Mutating a helical minibinder against a type I restriction modification specificity protein

The starting design was a 65-residue minibinder of two helices, modelled against a type I restriction modification DNA specificity domain-containing protein from Actinomycetes.

Target sequence: MPRGGGQRLKLGDPNYFSIRLGKRVLDKDLAPSGSVPVYSANVTEPFGYLDKTLFEDFSMPSVLWGIDGDWMVNYLPADIPFYPTDHCGVLRSNSDLVNPRYLAHVLEVAGSQARFSRTYRASTDRIAGLTIQIPPANEQNKAIAQVIELEKQISELENHLEELSTKRSKIIQEFLG

Starting design: LFYRLRKLIRKYKKIFEELLDAADDKNDEELKKKIKEIREFFDKALEKADKKVQEFYKDFKKYVE

Predicted starting complex, target first:
């Protein structure tokens, strides 16, 4: 058996996954800050903020993907409210069989393989048709640990560049001012 | 993961372009040299991170096939 040989599941199988689409938000209702972040096609950062939610239950993690634009996936931990627009899809696991962090990363790879892009939208129907492998829990955890290590390395570089950016602003101010 | 790394690369390029432009405006060759040395360090670090991310995704494809 291949190492990735666990169960093979379709993301559209309601026994294992939940797929939902967000709802359109009027520009006049968005604020630059607030209690509920709104996510649109760029699921990596808030599009704006609201004082209300679309969903009632946030006790589980959510995997967000952008319906259009560059292919993007984001993982949101449990107990964090959010509001997806109609350009943001929401994928959740209904079972302990699938670690939600593993799900986020396998979705990111699956969407790349499907070539979702600015010219090939990641509709809920297309997401529902994707098949993934669900390996044993220890193999899922190993993959997650690799991602966490990579994210830590990227975070260290981001922090260093932010420090440099702060110093740059002071240096430029002295030269120009 | 891929998107986050691309954002980091874009931010890095923008910061160093601005620093080099400022040094050019002041004709400060010593500062330009220092900025280029720091940029070389980040070039190497980002290339290393990019290779690791590519290797991870290459291995991870087995879970979607």
């Amino acid at each position: 058996m291949p190492r990735g040989g666990g169960q093979r599941l379709k993301l559209g199988d309601p026994n294992y996954f939940s797929i939902r689409l967000g709802k359109r938000v009027l520009d006049k209702d968005l604020a630059p800050s607030g209690s509920v972040p709104v996510y649109s096609a760029n699921v990596t950062e808030p599009f704006g903020y609201l004082d209300k939610t679309l969903f009632e239950d946030f006790s589980m993690p959510s995997v967000l993907w952008g319906i259009d634009g560059d292919w993007m996936v984001n993982y949101l931990p449990a107990d964090i409210p959010f509001y997806p627009t109609d350009h943001c899809g929401v994928l959740r696991s209904n079972s302990d069989l699938v670690n939600p962090r593993y799900l986020a990363h396998v979705l990111e790879v699956a969407g790349s393989q499907a070539r979702f892009s600015r010219t090939y939208r990641a509709s809920t129907d297309r997401i529902a048709g994707l098949t993934i492998q669900i390996p044993p829990a220890n193999e899922q955890n190993k993959a997650i640990a690799q991602v966490i290590e990579l994210e830590k390395q990227i975070s260290e570089l981001e922090n260093h560049l932010e420090e440099l950016s702060t110093k740059r602003s002071k240096i430029i101010q002295e030269f120009l001012g | 993961l891929f998107y986050r790394l691309r954002k980091l690369i874009r931010k890095y390029k923008k910061i160093f372009e601005e620093l080099l432009d400022a040094a050019d405006d002041k004709n400060d060759e010593e500062l330009k040299k220092k900025i280029k040395e720091i940029r070389e360090f980040f070039d190497k670090a980002l290339e290393k991170a990019d290779k690791k991310v590519q290797e991870f995704y290459k291995d991870f494809k087995k879970y979607v096939e």

Both binder helices lay along a long target helix running from about Ala143 to Phe175. The end of the binder's second helix also reached a shorter target helix, around Tyr102 to Gln113, and the strand carrying Gln133. Each design was compared with the parent sequence, meaning the best one found up to that point. All structures and binding outcomes described here were computed, and none was measured.

The first design changed binder phenylalanine 60 to alanine, removing a ring that packed against target Tyr102, His105, Val106, Val109 and Ala143. The mutation was predicted to be beneficial, and the design became the parent sequence. Ala60 touched only Val109, while binder Phe56 reached His105 and binder Tyr63 reached Val106. The ring may have crowded this surface, so that a methyl group let its neighbours settle.

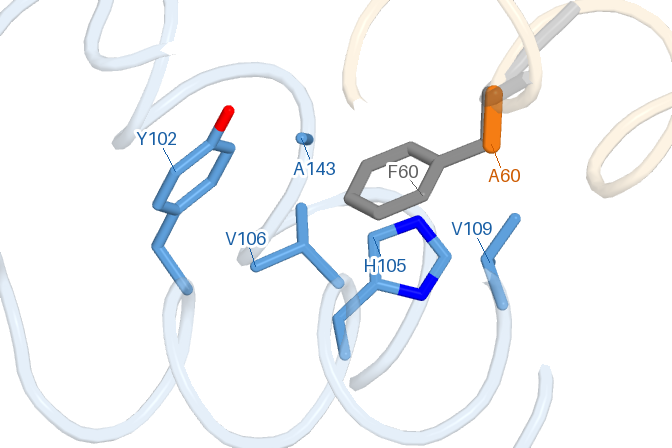
Phenylalanine 60 to alanine beside target Tyr102, His105, Val106, Val109 and Ala143, with the old side chain gray, the new one orange and target residues blue. Dashes in these pictures mark polar contacts in a single prediction; the discussion ignores those that don't recur across predictions.

Binder phenylalanine 2 to glutamine was paired with glutamate 18 to alanine. The backbone of Phe2 had hydrogen-bonded to target Glu108, and Glu18 had formed a salt bridge with target Arg168. The pair was predicted to be neutral and was not kept. Gln2 only grazed Glu108 and Ser112, and Ala18 made no lasting contact, suggesting that neither original interaction was essential.

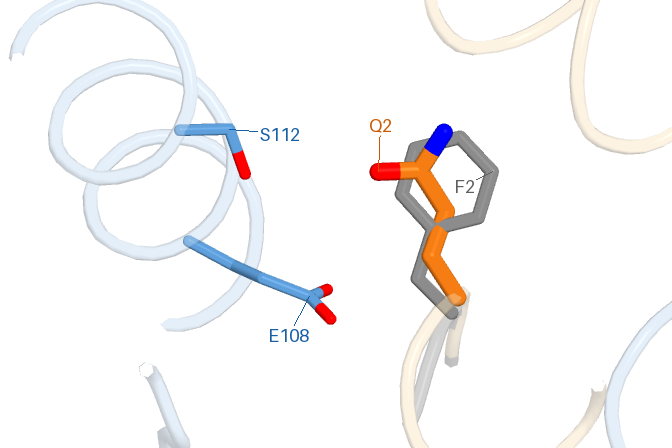
Phenylalanine 2 to glutamine, with target Glu108 and Ser112.

Next came alanine 22 to tyrosine, at a first-helix position with no stable target contact in the parent sequence. The predicted effect was neutral, so alanine stayed. Tyr22 packed against target Ile171 and Ile172 and hydrogen-bonded to the Ile171 backbone, but binder Leu31 lost target Phe175, possibly offsetting the gain.

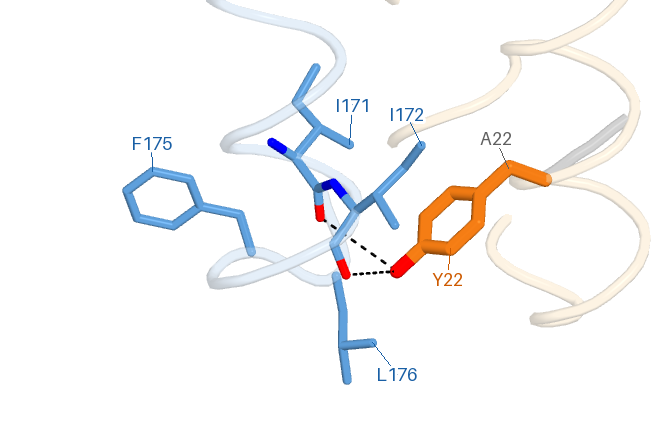
Tyrosine replacing alanine 22, near target Ile171, Ile172, Phe175 and Leu176.

Binder tyrosine 63 was then mutated to lysine. The tyrosine had lain against target Tyr102, Val106, Gln133 and Pro135, with a hydrogen bond to Glu139 and a backbone-to-backbone bond with Gln133. This was predicted to be deleterious and was discarded. Lys63 retained only a faint contact with Gln133. A charged side chain probably suited this partly nonpolar patch poorly, and the backbone pairing was lost along with the packing.

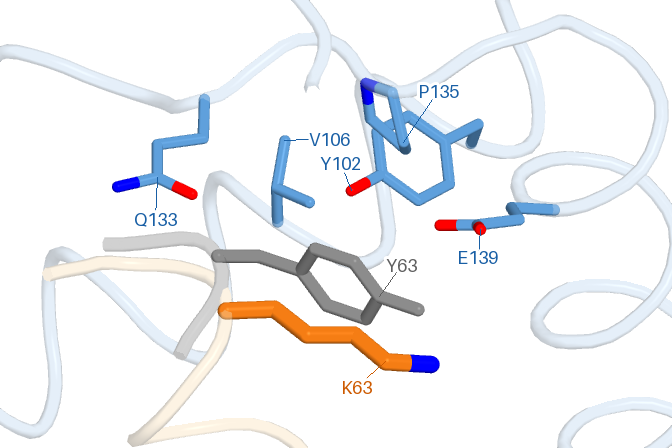
Tyrosine 63 to lysine among target Tyr102, Val106, Gln133, Pro135 and Glu139.

Another design combined leucine 19 to phenylalanine with phenylalanine 42 to leucine. On the long target helix, Leu19 had touched Leu164 and Arg168, and Phe42 had touched His160 and Leu161. The combination was predicted to be deleterious, and the parent sequence stood. Phe19 contacted Arg168 and Ile172 but not Leu164, while Leu42 had no consistent contact. Poorer coverage of the target's leucines was a plausible cause, although either mutation could have been responsible.

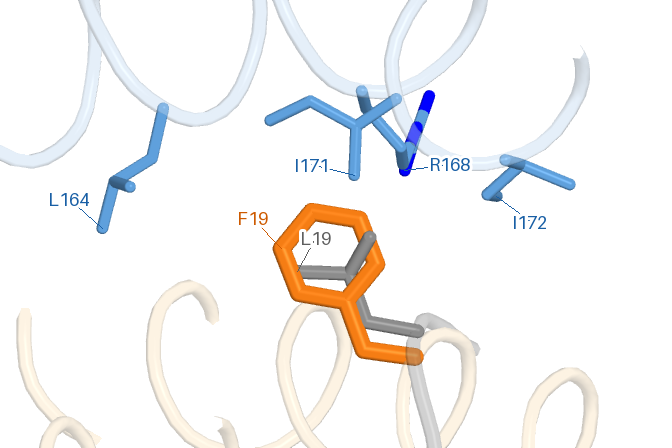
Leucine 19 to phenylalanine, with target Leu164, Arg168, Ile171 and Ile172.

Lysine 11 to alanine shortened a binder side chain that just brushed target Leu161. It was predicted to be neutral and was not retained. Ala11 packed against Leu161 and binder Tyr12 gained hydrogen bonds to the target backbone, whereas binder Phe42 lost Leu161. The contacts seemed to have been redistributed without net gain.

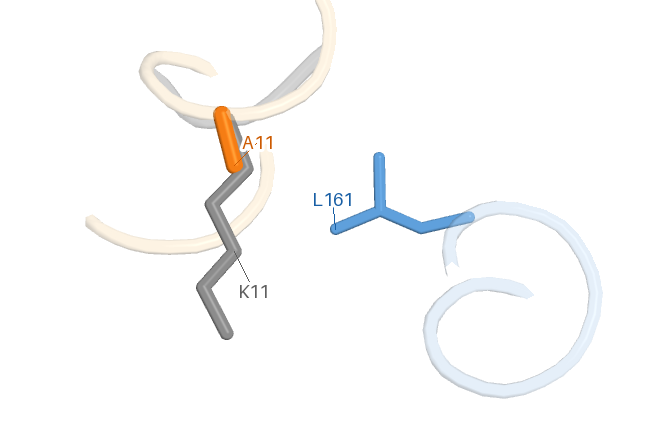
Lysine 11 to alanine beside target Leu161.

At the binder's C terminus, valine 64 to isoleucine accompanied glutamate 65 to histidine. Val64 had rested on target Val106, Val109 and Ala110, and the Glu65 backbone had bonded to target Arg8. Together the mutations were predicted to be deleterious, and both were dropped. Ile64 exchanged Val106 for Gln113, His65 kept the backbone bond and added one to Gln113, and binder Tyr63 lost Glu139. Either extra bulk or the removal of a negative charge near Arg8 might have accounted for the decline.

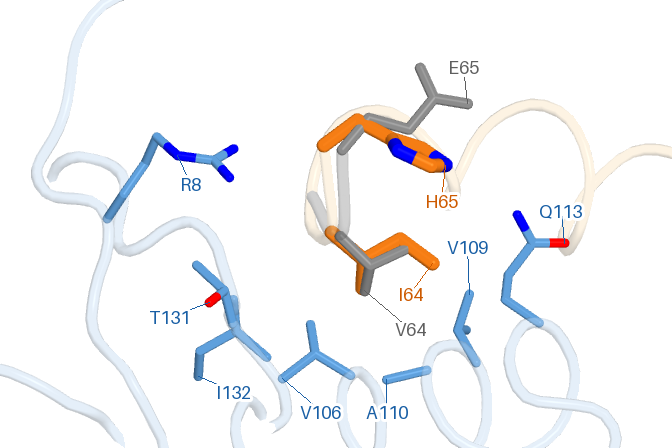
Valine 64 to isoleucine and glutamate 65 to histidine, near target Arg8, Val106, Val109, Ala110 and Gln113.

Binder lysine 61, in light contact with target Val109 and Gln113, was mutated to valine. The prediction was neutral, leaving the parent sequence in place. Val61 packed against Gln113, but binder Tyr63 lost Tyr102 and Val106, so the changes may have cancelled.

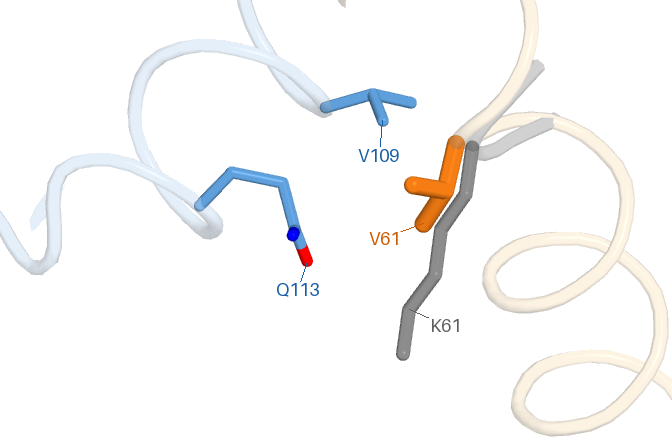
Lysine 61 to valine, with target Val109 and Gln113.

Lysine 26 to tyrosine altered a binder residue that skimmed target Phe175. This too was predicted to be neutral and was set aside. Tyr26 lay against target Leu176, and, as with Tyr22, extra packing at this end of the long helix appeared to add little.

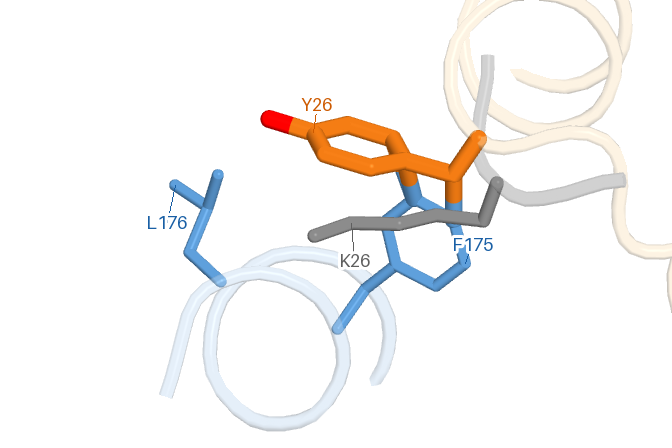
Lysine 26 to tyrosine near target Phe175 and Leu176.

The next mutation was arginine 4 to histidine. Binder Arg4 had packed against target Ile154, hydrogen-bonded to Ser155 and formed a salt bridge with Glu158. The exchange was predicted to be neutral, and arginine remained. His4 still covered Ile154 and hydrogen-bonded to Glu151 and Glu158, which apparently compensated for the salt bridge.

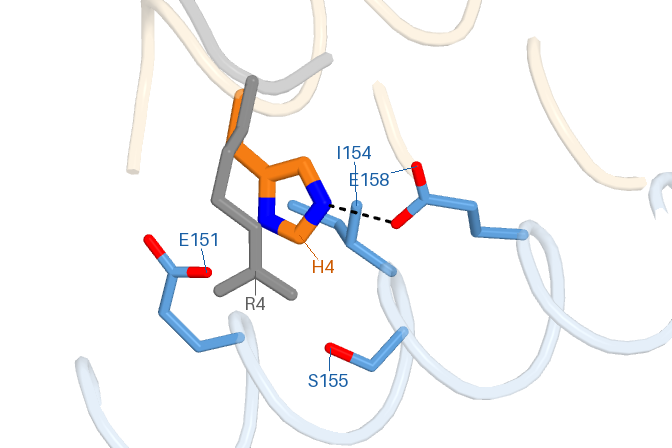
Arginine 4 to histidine, with target Glu151, Ile154, Ser155 and Glu158.

Binder phenylalanine 56, which sat against target His105, Gln146, Val147 and Leu150, was changed to glutamine. The design was predicted to be beneficial and became the new parent sequence. Gln56 touched only Gln146, while binder Phe42 gained target Leu157. The contacts did not readily explain the improvement, though a slimmer, flexible side chain may have let the second helix seat better.

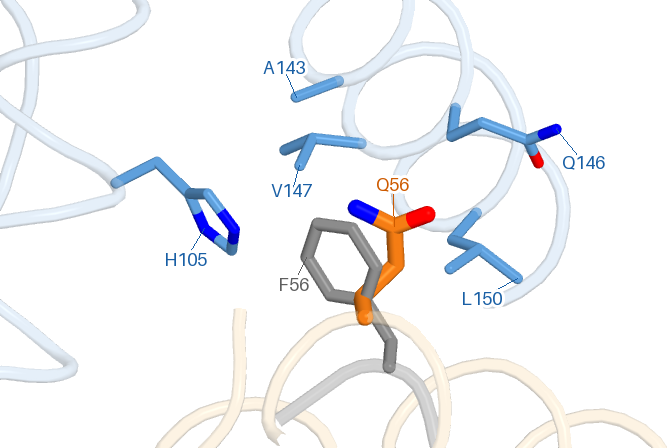
Phenylalanine 56 to glutamine among target His105, Ala143, Gln146, Val147 and Leu150.

Leucine 8 to lysine changed a first-helix residue that packed against target Leu157 and Glu158. It was predicted to be strongly deleterious and was rejected. Lys8 touched Glu158 without a salt bridge and lost Leu157, while binder Arg4 lost Ile154 and binder Lys11 lost Leu161. A charge placed against this hydrophobic stripe probably loosened the surrounding packing, despite the acidic residues nearby.

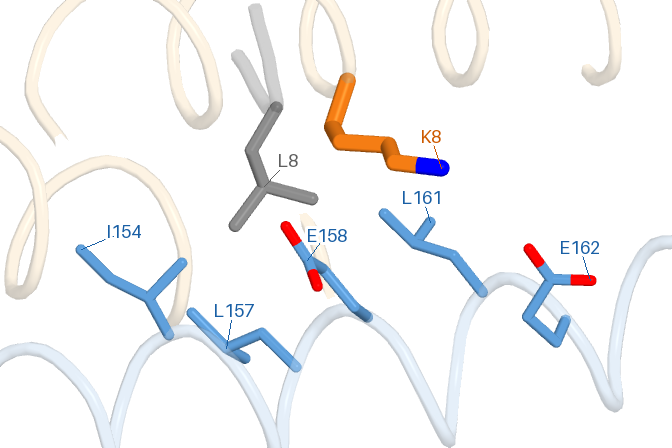
Leucine 8 to lysine, facing target Ile154, Leu157, Glu158, Leu161 and Glu162.

Phenylalanine 16 to tyrosine was then combined with phenylalanine 42 to leucine. Binder Phe16 had contacted target Leu164, and Phe42 had spanned target Leu157, His160 and Leu161. The predicted effect was strongly deleterious, and neither mutation was kept. Tyr16 made no stable contact, and Leu42 hardly reached Leu164. Both designs containing Leu42 had fared worse, suggesting that the larger ring mattered, but the mutation was never tested alone and the Tyr16 hydroxyl could also have been costly.

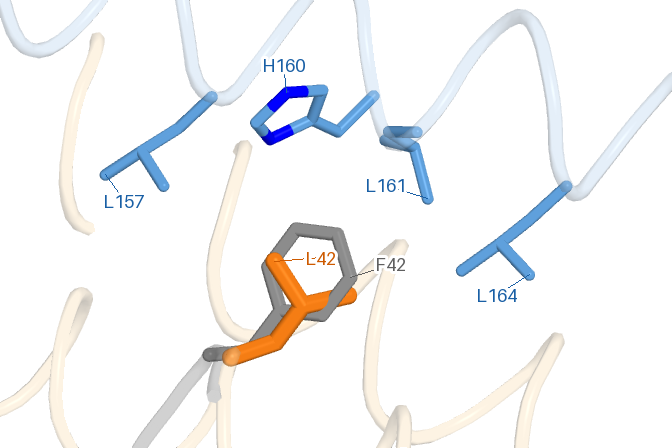
Phenylalanine 42 to leucine, with target Leu157, His160, Leu161 and Leu164.

Binder glutamate 65 was mutated to tryptophan. In the current parent sequence, the glutamate formed a salt bridge with target Arg8 and a backbone pairing with Thr131. The mutation was predicted to be deleterious and was not carried forward. Trp65 preserved the pairing and packed against Arg8, Thr131 and Ile132, but could not form the salt bridge. As with His65, losing the acidic side chain near Arg8 was a plausible cause.

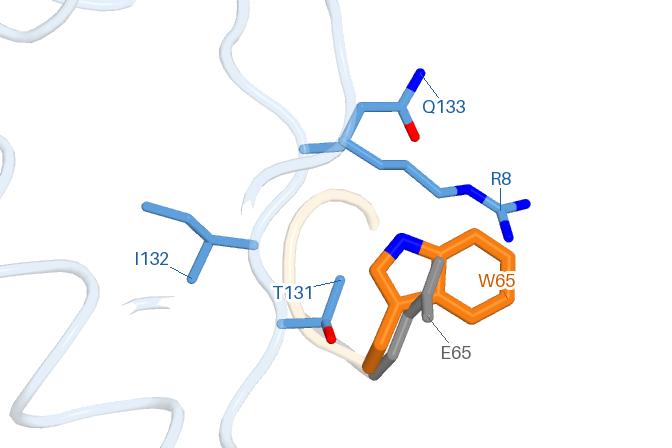
Glutamate 65 to tryptophan beside target Arg8, Thr131, Ile132 and Gln133.

In the second helix, alanine 49 to isoleucine was introduced with tyrosine 63 to methionine. Ala49 had made no lasting target contact, while Tyr63 touched target Gln133, Pro135 and Glu139. The pair was predicted to be beneficial, and this design became the parent sequence. Ile49 reached target Gln153, Ile154 and Leu157, plausibly filling a gap over the hydrophobic stripe. Met63 lost Glu139 but, unlike Lys63, kept the Gln133 backbone pairing and the packing against Pro135. Their individual contributions could not be separated.

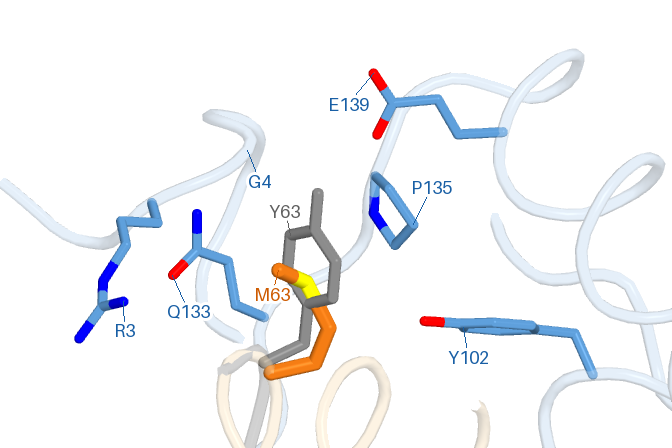
Tyrosine 63 to methionine, with target Tyr102, Gln133, Pro135 and Glu139.

A further design joined tyrosine 3 to serine with lysine 52 to glycine. Binder Tyr3 had packed against target Thr44 and Met72, with its backbone bonded to Glu108, and Lys52 had rested on target Leu150. The outcome was predicted to be neutral, so the parent sequence was unchanged. Ser3 kept only the backbone bond, and Gly52 scarcely met Leu150. The lost packing may have been minor, or offset by new contacts such as a hydrogen bond from binder Lys7 to Thr44.

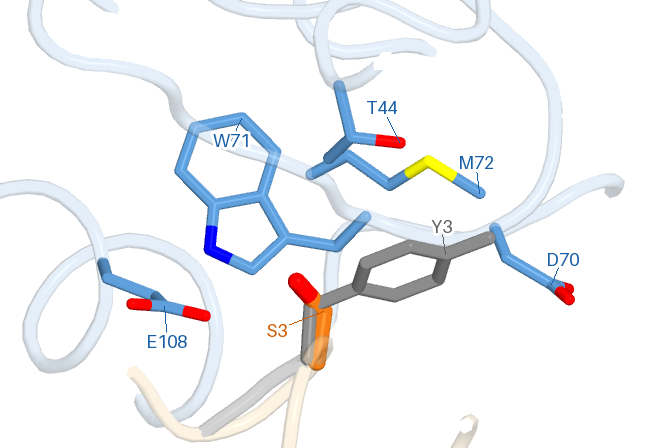
Tyrosine 3 to serine near target Thr44, Asp70, Trp71, Met72 and Glu108.

Isoleucine 15 to glutamate was tested alongside lysine 62 to alanine. Binder Ile15 had contacted target Leu161 and Ser165, and Lys62 had only grazed target Gln133. These mutations were predicted to be neutral and were not adopted. Glu15 kept both contacts and added a salt bridge with Arg168, while Ala62 had no regular partner. That pairing may explain why a charge was tolerated here but not at position 8.

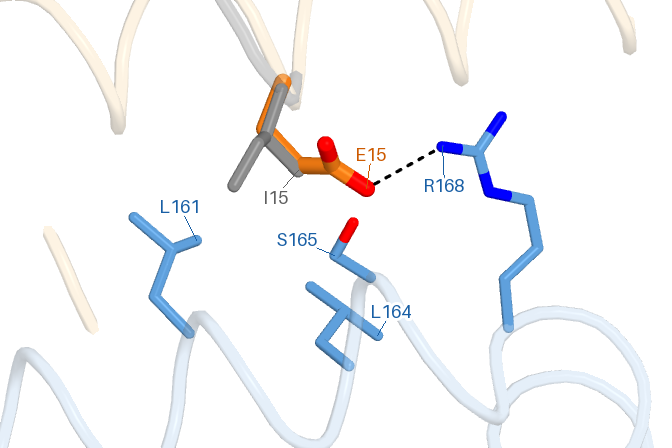
Isoleucine 15 to glutamate, with target Leu161, Leu164, Ser165 and Arg168.

Binder alanine 22, still without a stable target contact, was mutated to leucine. The effect was predicted to be neutral, and alanine was retained. Leu22 made only glancing contact with target Ile172, consistent with a peripheral position indifferent to added bulk.

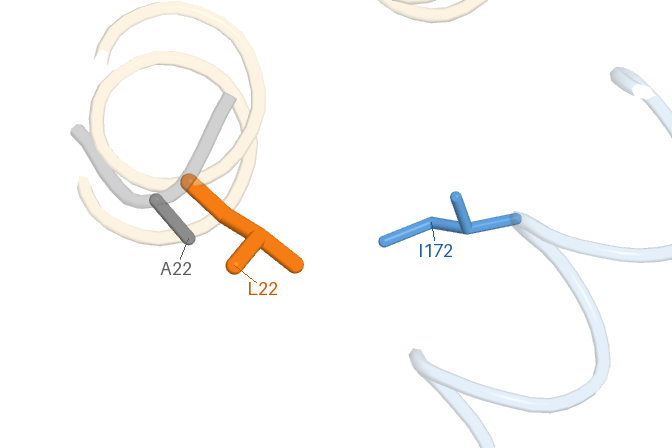
Alanine 22 to leucine beside target Ile172.

The best design overall carried alanine 49 to isoleucine, phenylalanine 56 to glutamine, phenylalanine 60 to alanine and tyrosine 63 to methionine. It was predicted to bind far better than the starting design, and its interface was modelled with confidence.

Final design: LFYRLRKLIRKYKKIFEELLDAADDKNDEELKKKIKEIREFFDKALEKIDKKVQEQYKDAKKMVE

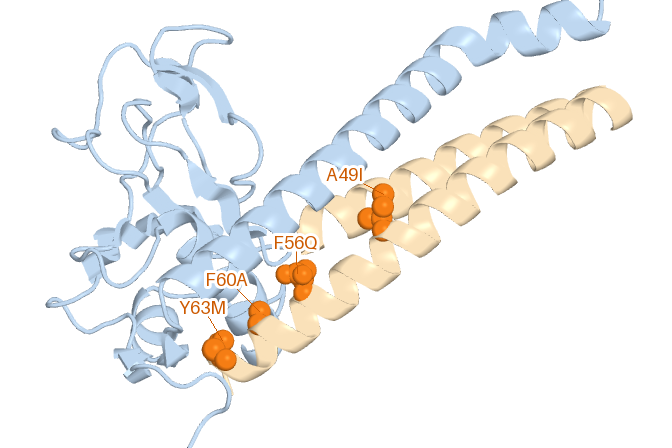
The final complex, with the target pale blue, the binder pale orange and the side chains that differ from the start as orange spheres.

Overall, the predictions favored hydrophobic coverage of target Ile154, Leu157, Leu161 and Leu164. Binder Leu8 had the clearest support, while Phe16, Leu19, Phe42 and Ile49 were supported only by paired mutations. Near target Val109 and Gln146, the predictions preferred alanine at binder position 60 and glutamine at 56 to phenylalanine. At the C terminus, they favored an uncharged residue at 63, methionine or tyrosine, that packed against target Pro135 and kept the backbone pairing with Gln133, along with glutamate at 65 near target Arg8. They argued against lysine at 8 or 63, tryptophan at 65 and, less certainly, leucine at 42. Extra bulk toward target Ile172 and Phe175, or a new salt bridge with Arg168, brought no predicted gain in the designs tested.